Student: The target is ferrous iron transport protein A from Actinomycetes: MSVLGVGARVVIRYRIEGGFTDALGNLTELDERFCTVATKRDEVRIDLSRVVATKGVPPPPTPRSRREAPDSGS

The starting nanobody, numbered sequentially along its chain, is: QVQLVESGGGSVQAGGSLRLSCAASGNLVGIVGMGWFRQAPGKEREGVAALNVVLGRTYYADSVKGRFTVSLDNAKNTVYLQMNSLKPEDTALYYCAASSFWSPETRFRPSAYDYWGQGTQVTVSA

Predicted structure:
């Protein structure tokens, strides 16, 4: 969350004719009606009213991952 | 990974205002959703406000619409909840929550949020 909106790396799932599709990449433009995701191949402009989900791109795995110790109490 | 610390709670008379803060730290690169929830004694935890922090879209529970406003200070990794025109029924423990997945349908579902703060108490007297 150190970057709000533009610059975030995300998957945006949105409605299209005949179903849904995903755009994976960096958010490069954002206003109150549209966003633009720069994928590896092109830029995808998405009407925000068609967005059905947003998912963050996980960070790359660390060399030896350990789950952080959760609070064991309740 | 992600730590959330709420602050700003306190006691106030009906009609008053408070501003809650939720400071986020740790590895925030995947966080796309944040929400404010509250739980009064003897009641289930309920959603109050939700924010898609990537797209800037905000949502409010009907009971707080027009009185509460959520905002984000990206430079400080802090989400605020400005609470105006407070009522005794707003009395509750208020929690900040964060998620790596966000949709309008799950915005007020506690099970959709991966990380939670410890809460900050808000008490509104008549």
């Amino acid at each position: 969350m150190s970057v709000l909106g533009v610059g975030a790396r995300v998957v945006i799932r949105y409605r299209i004719e005949g179903g849904f599709t995903d755009a994976l990449g960096n958010l490069t433009e954002l206003d109150e009606r549209f966003c633009t995701v720069a994928t590896k191949r092109d830029e995808v402009r998405i009407d925000l009213s068609r967005v059905v989900a947003t998912k963050g791109v996980p960070p790359p795995p660390t060399p030896r991952s350990r789950r952080e110790a959760p609070d064991s109490g309740s | 990974q992600v730590q959330l610390v709420e602050s700003g709670g306190g006691s106030v008379q009906a009609g008053g205002s408070l501003r809650l803060s939720c400071a986020a730290s740790g590895n925030l690169v995947g966080i796309v959703g944040m929400g404010w929830f509250r739980q009064a004694p003897g009641k289930e935890r309920e959603g109050v406000a939700a924010l898609n922090v990537v797209l800037g879209r905000t949502y409010y529970a009907d009971s707080v619409k027009g009185r509460f406003t959520v905002s984000l200070d990206n430079a400080k990794n802090t989400v605020y909840l400005q609470m105006n025109s407070l009522k005794p029924e707003d009395t509750a423990l208020y929690y900040c929550a964060a998620s790596s997945f966000w949709s309008p349908e799950t915005r007020f579902r506690p099970s959709a949020y991966d990380y939670w703060g410890q809460g900050t108490q808000v008490t509104v007297s008549a």

Tutor: The structures here are computed rather than measured, and every verdict on binding is a prediction drawn from a modelled interface.

Student: Is binding lost with p.Val29Tyr + p.Val32Glu + p.Trp102Ile?

Tutor: Yes, predicted binding declines sharply, and the mutant has no reliable pose. In the parent sequence, CDR1's Val29 only grazes the target, Val32 rests on target Thr54 and Lys55, and CDR3's Trp102 shares a backbone hydrogen bond with Thr54. Adding charge at 32 or removing the ring at 102 could disturb this region, but the effects can't be separated.

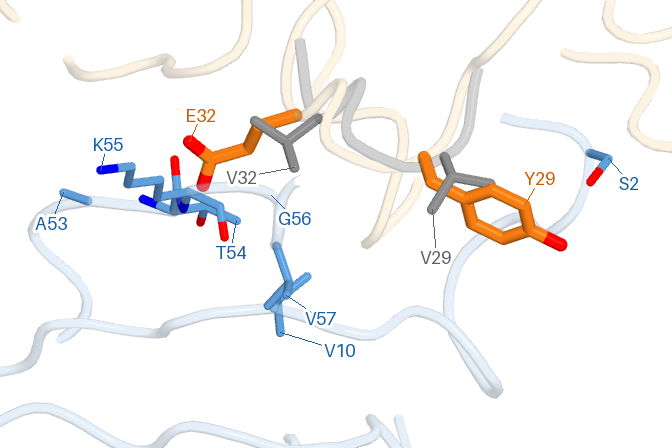
The p.Val29Tyr and p.Val32Glu swaps laid onto the parent's pose near target Thr54, Lys55 and Val57, with old side chains gray, new ones orange and target residues blue. In every panel, a dashed line is a polar contact in that particular model; some don't hold up in repeat predictions, and the text doesn't count them.

Student: What does p.Val29Ala do to the strength of the complex?

Tutor: Nothing notable is predicted, so the parent sequence stays. Valine brushes target Met1 and Val57, while alanine brushes Pro59. With so little contact, there is probably little to lose by shortening this side chain.

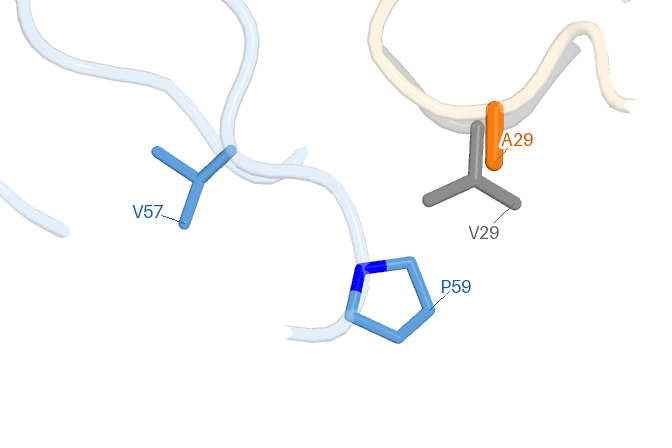
The p.Val29Ala swap near target Val57 and Pro59.

Student: Does p.Gly30Pro + p.Leu55Asn + p.Ser100Asn raise, lower or preserve binding?

Tutor: It lowers predicted binding greatly, leaving no trustworthy pose. The binder's Leu55, in CDR2, normally sits in a hydrophobic patch formed by target Ile12, Leu27, Cys35, Leu48 and Val51, where a polar amide should fit poorly. Proline could also constrain CDR1, and Ser100 makes a backbone hydrogen bond to target Gly56, so there are other suspects.

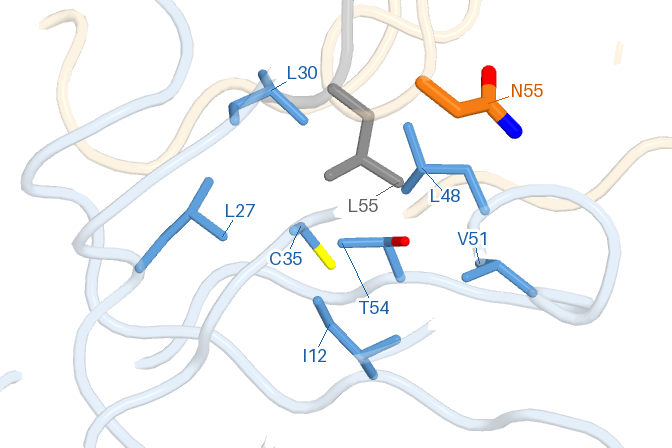
The p.Leu55Asn swap among target Ile12, Leu27, Cys35, Leu48 and Val51.

Student: Is binding lost with p.Val32Tyr + p.Val53Leu + p.Leu55Ser?

Tutor: Yes, a steep decline is predicted, with no dependable placement on the target. Serine is too small and polar to replace leucine's packing. Meanwhile, larger side chains replace Val32, against target Thr54 and Lys55, and Val53, against target Met1, so crowding may contribute.

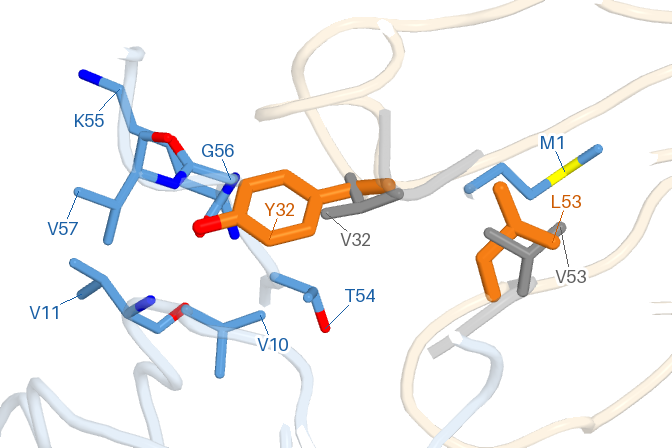
The p.Val32Tyr and p.Val53Leu swaps laid onto the parent's pose near target Met1, Thr54 and Lys55.

Student: How does p.Gly30Arg + p.Leu55Asp + p.Arg57Trp affect the complex?

Tutor: It weakens it greatly in the model, and no convincing pose emerges. The binder's Gly30 and Arg57 make only glancing contacts in the parent sequence. Aspartate at 55 is the likeliest problem, since burying a charge among hydrocarbons is costly, but it isn't tested alone.

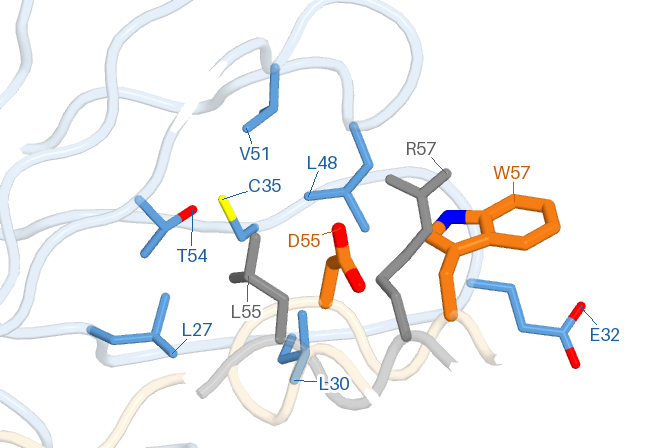
The p.Leu55Asp and p.Arg57Trp swaps near target Leu27, Glu32, Cys35 and Leu48.

Student: Indicate whether p.Leu28Ile + p.Asn52Gly + p.Leu55Tyr raises, lowers or preserves binding.

Tutor: It lowers predicted binding, and the pose is uncertain. The binder's Leu28 hardly meets the target, but Asn52 hydrogen-bonds to target Thr54, and glycine has no side chain to offer. Tyrosine may also be too large for leucine's site. The parent sequence remains the starting design.

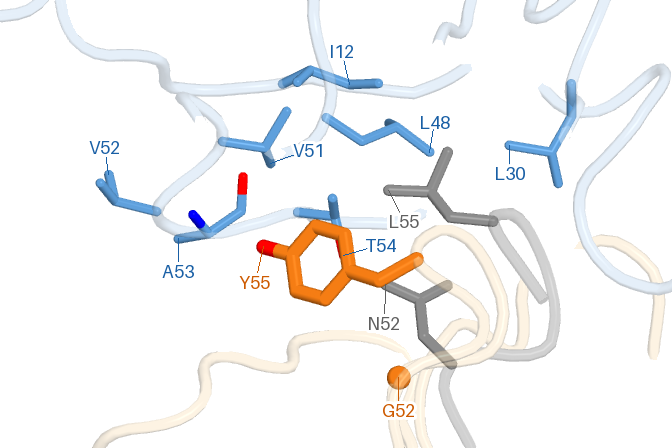
The p.Leu55Tyr and p.Asn52Gly swaps near target Ile12, Leu48, Val51 and Thr54.

Student: Is binding lost with p.Gly30Thr + p.Gly33Val + p.Thr58Pro?

Tutor: No, a large gain is predicted, and this mutant becomes the parent sequence. Where glycine only skims target Gly56 and Val57, Thr30 lies against both and reaches Pro58. The binder's Trp102 also gains packing on target Ala53. Val33 and the binder's new Pro58 make no lasting target contact, though they may stiffen their loops. Threonine's added surface is a plausible cause, but the credit belongs to the set.

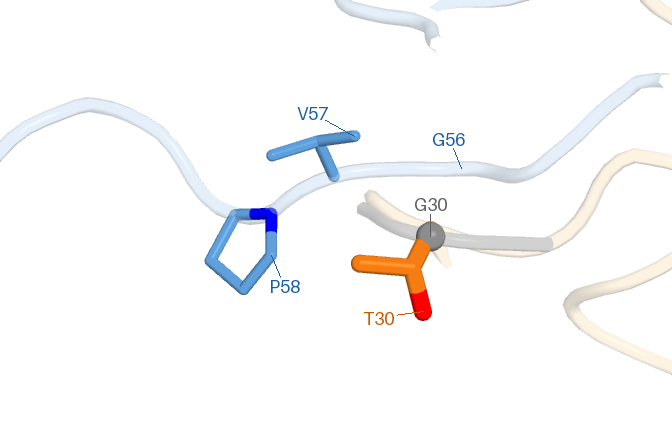
The p.Gly30Thr swap beside target Gly56, Val57 and Pro58.

Student: What does p.Gly26Ser + p.Leu28Phe + p.Phe101Ser do to the strength of the complex?

Tutor: It is predicted to weaken it severely, with no reliable pose. Binder positions 26 and 28 have no persistent target contact in the parent sequence, whereas Phe101 covers target Ala53. Losing that ring is the most direct explanation, although the CDR1 swaps could alter their loop's shape.

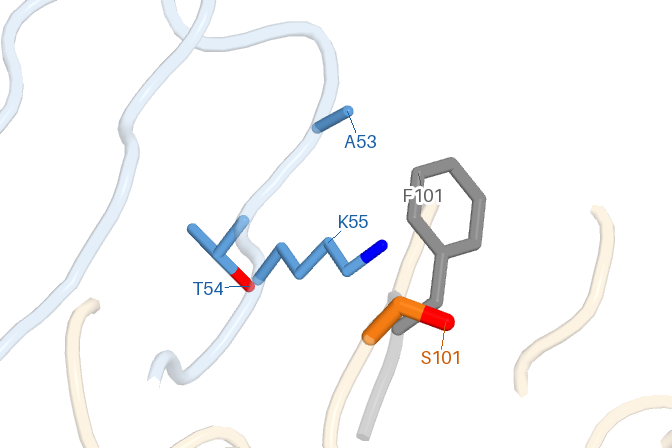
The p.Phe101Ser swap near target Ala53, Thr54 and Lys55.

Student: Does p.Val54Pro raise, lower or preserve binding?

Tutor: It raises predicted binding and is carried forward. The binder's Val54 touches target Ala8, Val10 and Thr54; proline keeps Val10 and trades the others for Leu27. In CDR1, Leu28 gains a backbone hydrogen bond to target Ser2, and both Leu28 and Ile31 settle on target Leu4. Proline's compact ring may suit this nonpolar surface, or the benefit may come from those distant contacts.

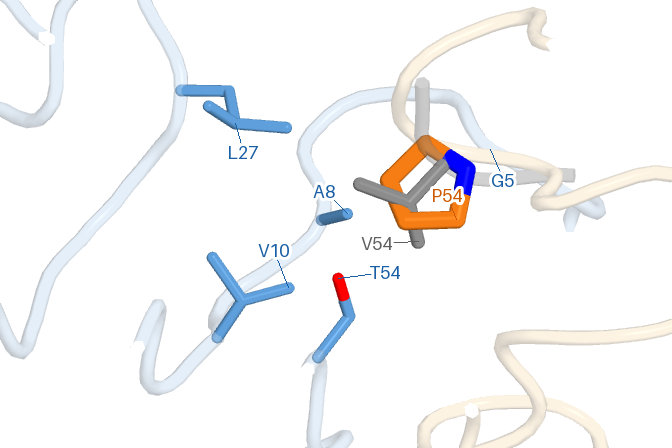
The p.Val54Pro swap near target Ala8, Val10, Leu27 and Thr54.

Student: Is binding lost with p.Thr30Val + p.Pro54Leu + p.Leu55Ile?

Tutor: Yes, predicted binding falls a long way. Val30 keeps threonine's contacts, and Leu54 adds target Gly5 and Thr54. But Ile55 holds only target Leu48, giving up Ile12, Leu27 and Cys35. The binder's Leu28 also loses its Ser2 bond and Leu4 packing, and Val32 leaves target Thr54. Isoleucine's earlier branch may fit the patch badly, or the larger Leu54 may displace it. Staying hydrophobic evidently isn't enough.

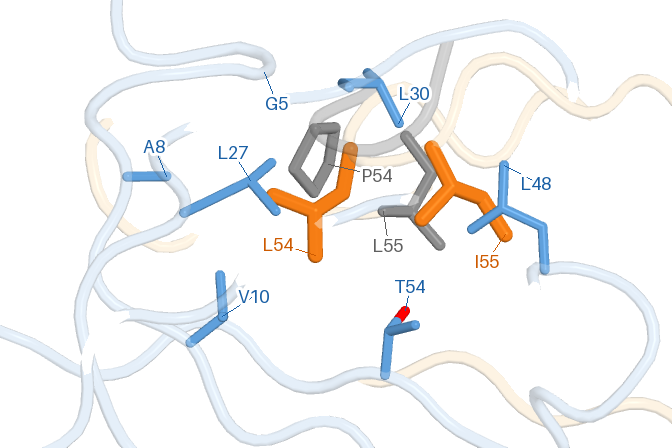
The p.Pro54Leu and p.Leu55Ile swaps near target Val10, Leu27, Leu48 and Thr54.

Student: What does p.Trp102Arg do to the complex?

Tutor: It weakens it drastically in the model, leaving no credible pose. Tryptophan lies over target Ala53 and Thr54 while its backbone bonds to Thr54. Arginine could in principle make that bond, so this lone swap suggests the side chain matters: a flexible, charged one probably can't replace a broad ring on this strand.

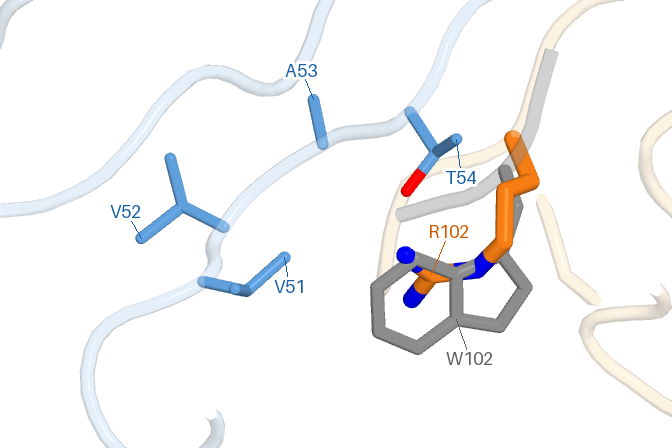
The p.Trp102Arg swap along target Val51, Val52, Ala53 and Thr54.

Student: Does p.Val32Tyr on its own raise, lower or preserve binding?

Tutor: It lowers predicted binding sharply, and the complex can't be placed with confidence. Valine fits against target Thr54 and Lys55, where there is probably no room for a ring. This swap may therefore also have hurt the earlier mutant that combined it with p.Leu55Ser.

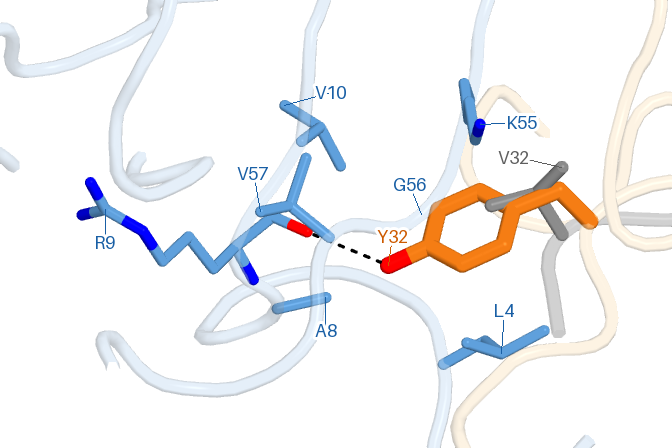
The p.Val32Tyr swap near target Val10, Lys55, Gly56 and Val57.

Student: Is binding lost with p.Pro54Met?

Tutor: Yes, it is predicted to decline. Methionine keeps target Val10 and reaches Ala8 and Gly56, but lets go of Leu27. Elsewhere, the binder's Val53 loses target Leu4, Leu55 loses Ile12, and Trp102 no longer packs against Thr54. A long side chain here seems to unseat other contacts, so proline stays.

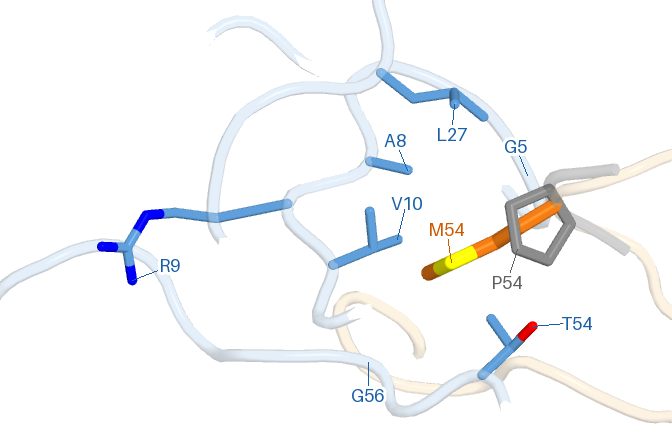
The p.Pro54Met swap near target Ala8, Val10, Leu27 and Gly56.

Student: What does p.Asn52Gln + p.Leu55Glu + p.Arg57Glu do to the strength of the complex?

Tutor: It is expected to weaken it greatly, with no settled pose. Glutamine lengthens the side chain that bonds to target Thr54, and Glu55 brings charge to the hydrophobic patch. The binder's Arg57 hydrogen-bonds to the backbone of target Glu32, a residue that glutamate might instead repel. Any of these could contribute.

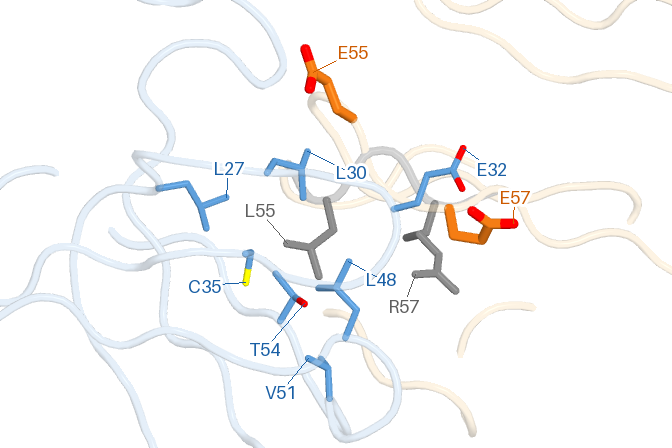
The p.Leu55Glu and p.Arg57Glu swaps laid onto the parent's pose near target Leu27, Glu32, Cys35 and Leu48.

Student: Indicate whether p.Pro54Val + p.Pro104Leu + p.Arg107Gln raises, lowers or preserves binding.

Tutor: It raises predicted binding, giving a new parent sequence. In CDR3, Pro104 only rests on target Val52; leucine does so too and adds a backbone hydrogen bond, plausibly because it has the amide hydrogen that proline lacks. The binder's Ser103 gains target Ala53, and Arg57 gains Leu48. Val54 returns to target Ala8 and Val10, while the CDR1 contacts gained with proline disappear. Position 107 stays clear of the target. Since proline beat valine at 54 earlier, Leu104 is the likeliest contributor, though it isn't isolated.

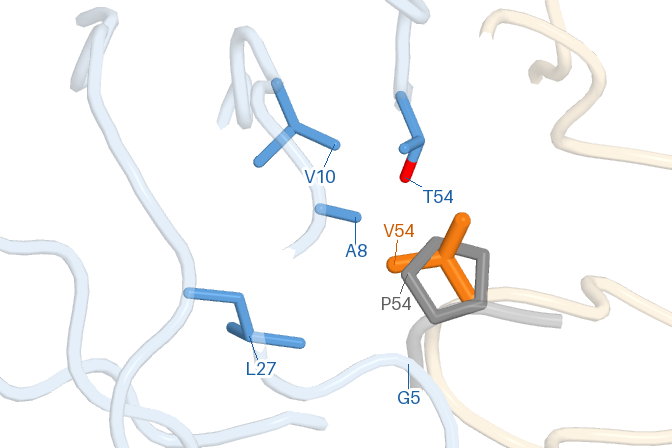
The p.Pro54Val swap near target Ala8, Val10 and Leu27.

Student: Is binding lost with p.Asn52Met + p.Phe101Pro + p.Leu104Val?

Tutor: Yes, the predicted drop is large. Met52 loses asparagine's hydrogen bond to target Thr54, and Pro101 keeps target Lys55 but abandons Ala53. The binder's Ser100 still bonds to target Gly56, though no longer backbone to backbone, and Val54 leaves target Ala8 and Val10. Val104 retains leucine's contacts, so suspicion falls on the other swaps.

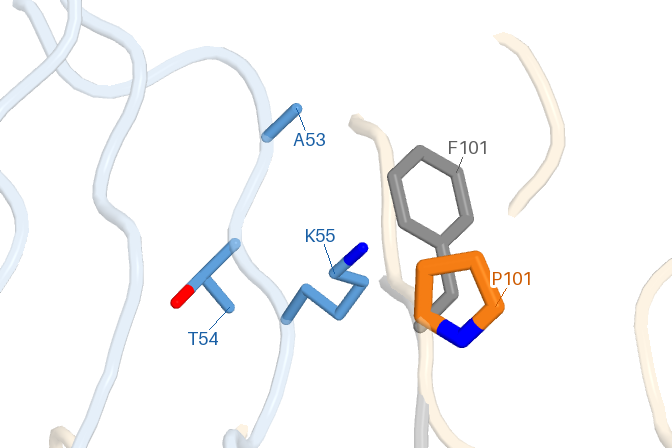
The p.Phe101Pro swap beside target Ala53, Thr54 and Lys55.

Student: What does p.Arg57Gln do to the strength of the complex?

Tutor: Nothing notable, according to the prediction, and arginine stays. Arginine leans on target Leu48, whereas glutamine only grazes it. Neither that packing nor the positive charge appears essential.

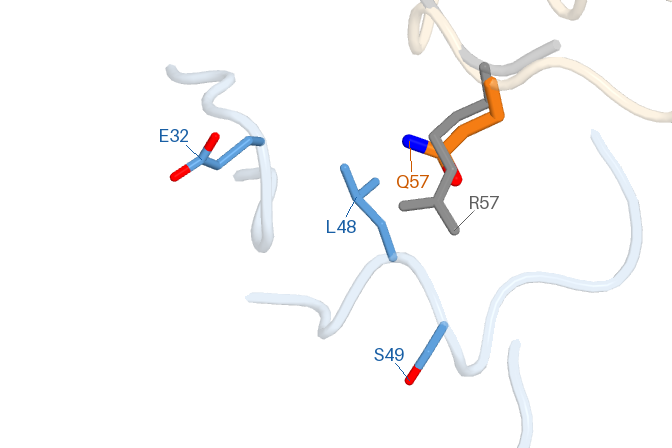
The p.Arg57Gln swap near target Glu32, Leu48 and Ser49.

Student: Does p.Arg57Tyr + p.Ser100Tyr + p.Trp102Met raise, lower or preserve binding?

Tutor: It lowers predicted binding. Tyr57 still meets target Leu48, and Tyr100 keeps the backbone bond to Gly56 while adding contact with Lys55. Met102 keeps its backbone bond to target Thr54 but loses tryptophan's packing on Val52 and Ala53. That again suggests the ring matters, although the tyrosines may have costs of their own.

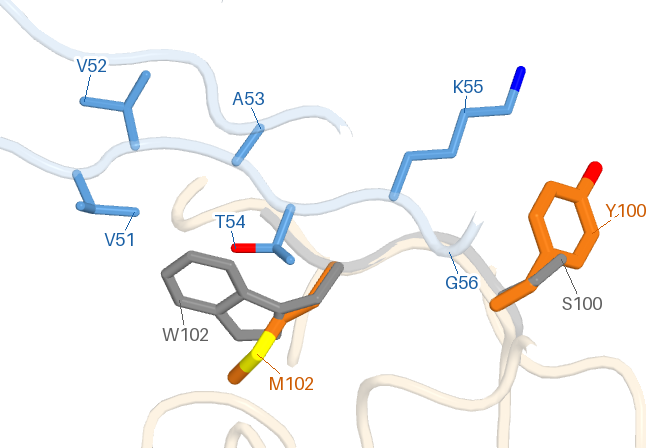
The p.Trp102Met and p.Ser100Tyr swaps along target Val52 through Gly56.

Student: Is binding lost with p.Leu104Ile?

Tutor: No, it is predicted to be preserved, and the parent sequence is kept. Isoleucine makes the same backbone bond and packing with target Val52, and the binder's Trp102 additionally touches Val51. The exact branching seems unimportant here.

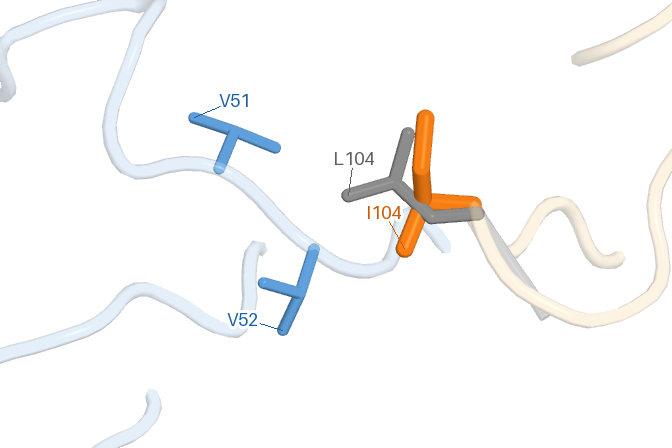
The p.Leu104Ile swap beside target Val51 and Val52.

Student: Which design comes out best overall?

Tutor: The one carrying p.Gly30Thr + p.Gly33Val + p.Thr58Pro + p.Pro104Leu + p.Arg107Gln, with position 54 back at valine. It is predicted to bind far better than the start, through a confidently modelled interface: QVQLVESGGGSVQAGGSLRLSCAASGNLVTIVVMGWFRQAPGKEREGVAALNVVLGRPYYADSVKGRFTVSLDNAKNTVYLQMNSLKPEDTALYYCAASSFWSLETQFRPSAYDYWGQGTQVTVSA

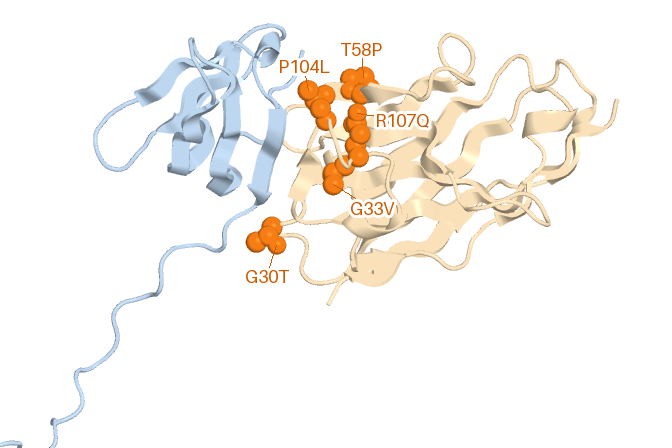
The whole final complex, with the target pale blue, the binder pale orange and side chains that differ from the start as orange spheres.

Student: So what does this target want from a binder?

Tutor: The predictions favor a CDR3 that runs along the target's strand, with backbone hydrogen bonds from binder residues 100, 102 and 104 to target Gly56, Thr54 and Val52. They favor aromatic cover from Phe101 and Trp102, and leucine or isoleucine at 104.

In CDR2, they favor Leu55 in the hydrophobic patch of target Ile12, Leu27, Cys35, Leu48 and Val51. Every mutant replacing it fares worse, though always with other swaps present. Beside it, they favor compact valine or proline at 54 and Asn52 bonding to target Thr54. In CDR1, they favor small Val32, and Thr30 against target Gly56, Val57 and Pro58. Binder positions 29 and 57 tolerate alanine and glutamine, respectively.

The clearest things to avoid, each predicted to hurt on its own, are a bulky ring at 32, a long methionine at 54 and arginine at 102. The combined mutants also argue against polar, charged or differently shaped side chains at 55, and against losing Asn52 or the ring at 101.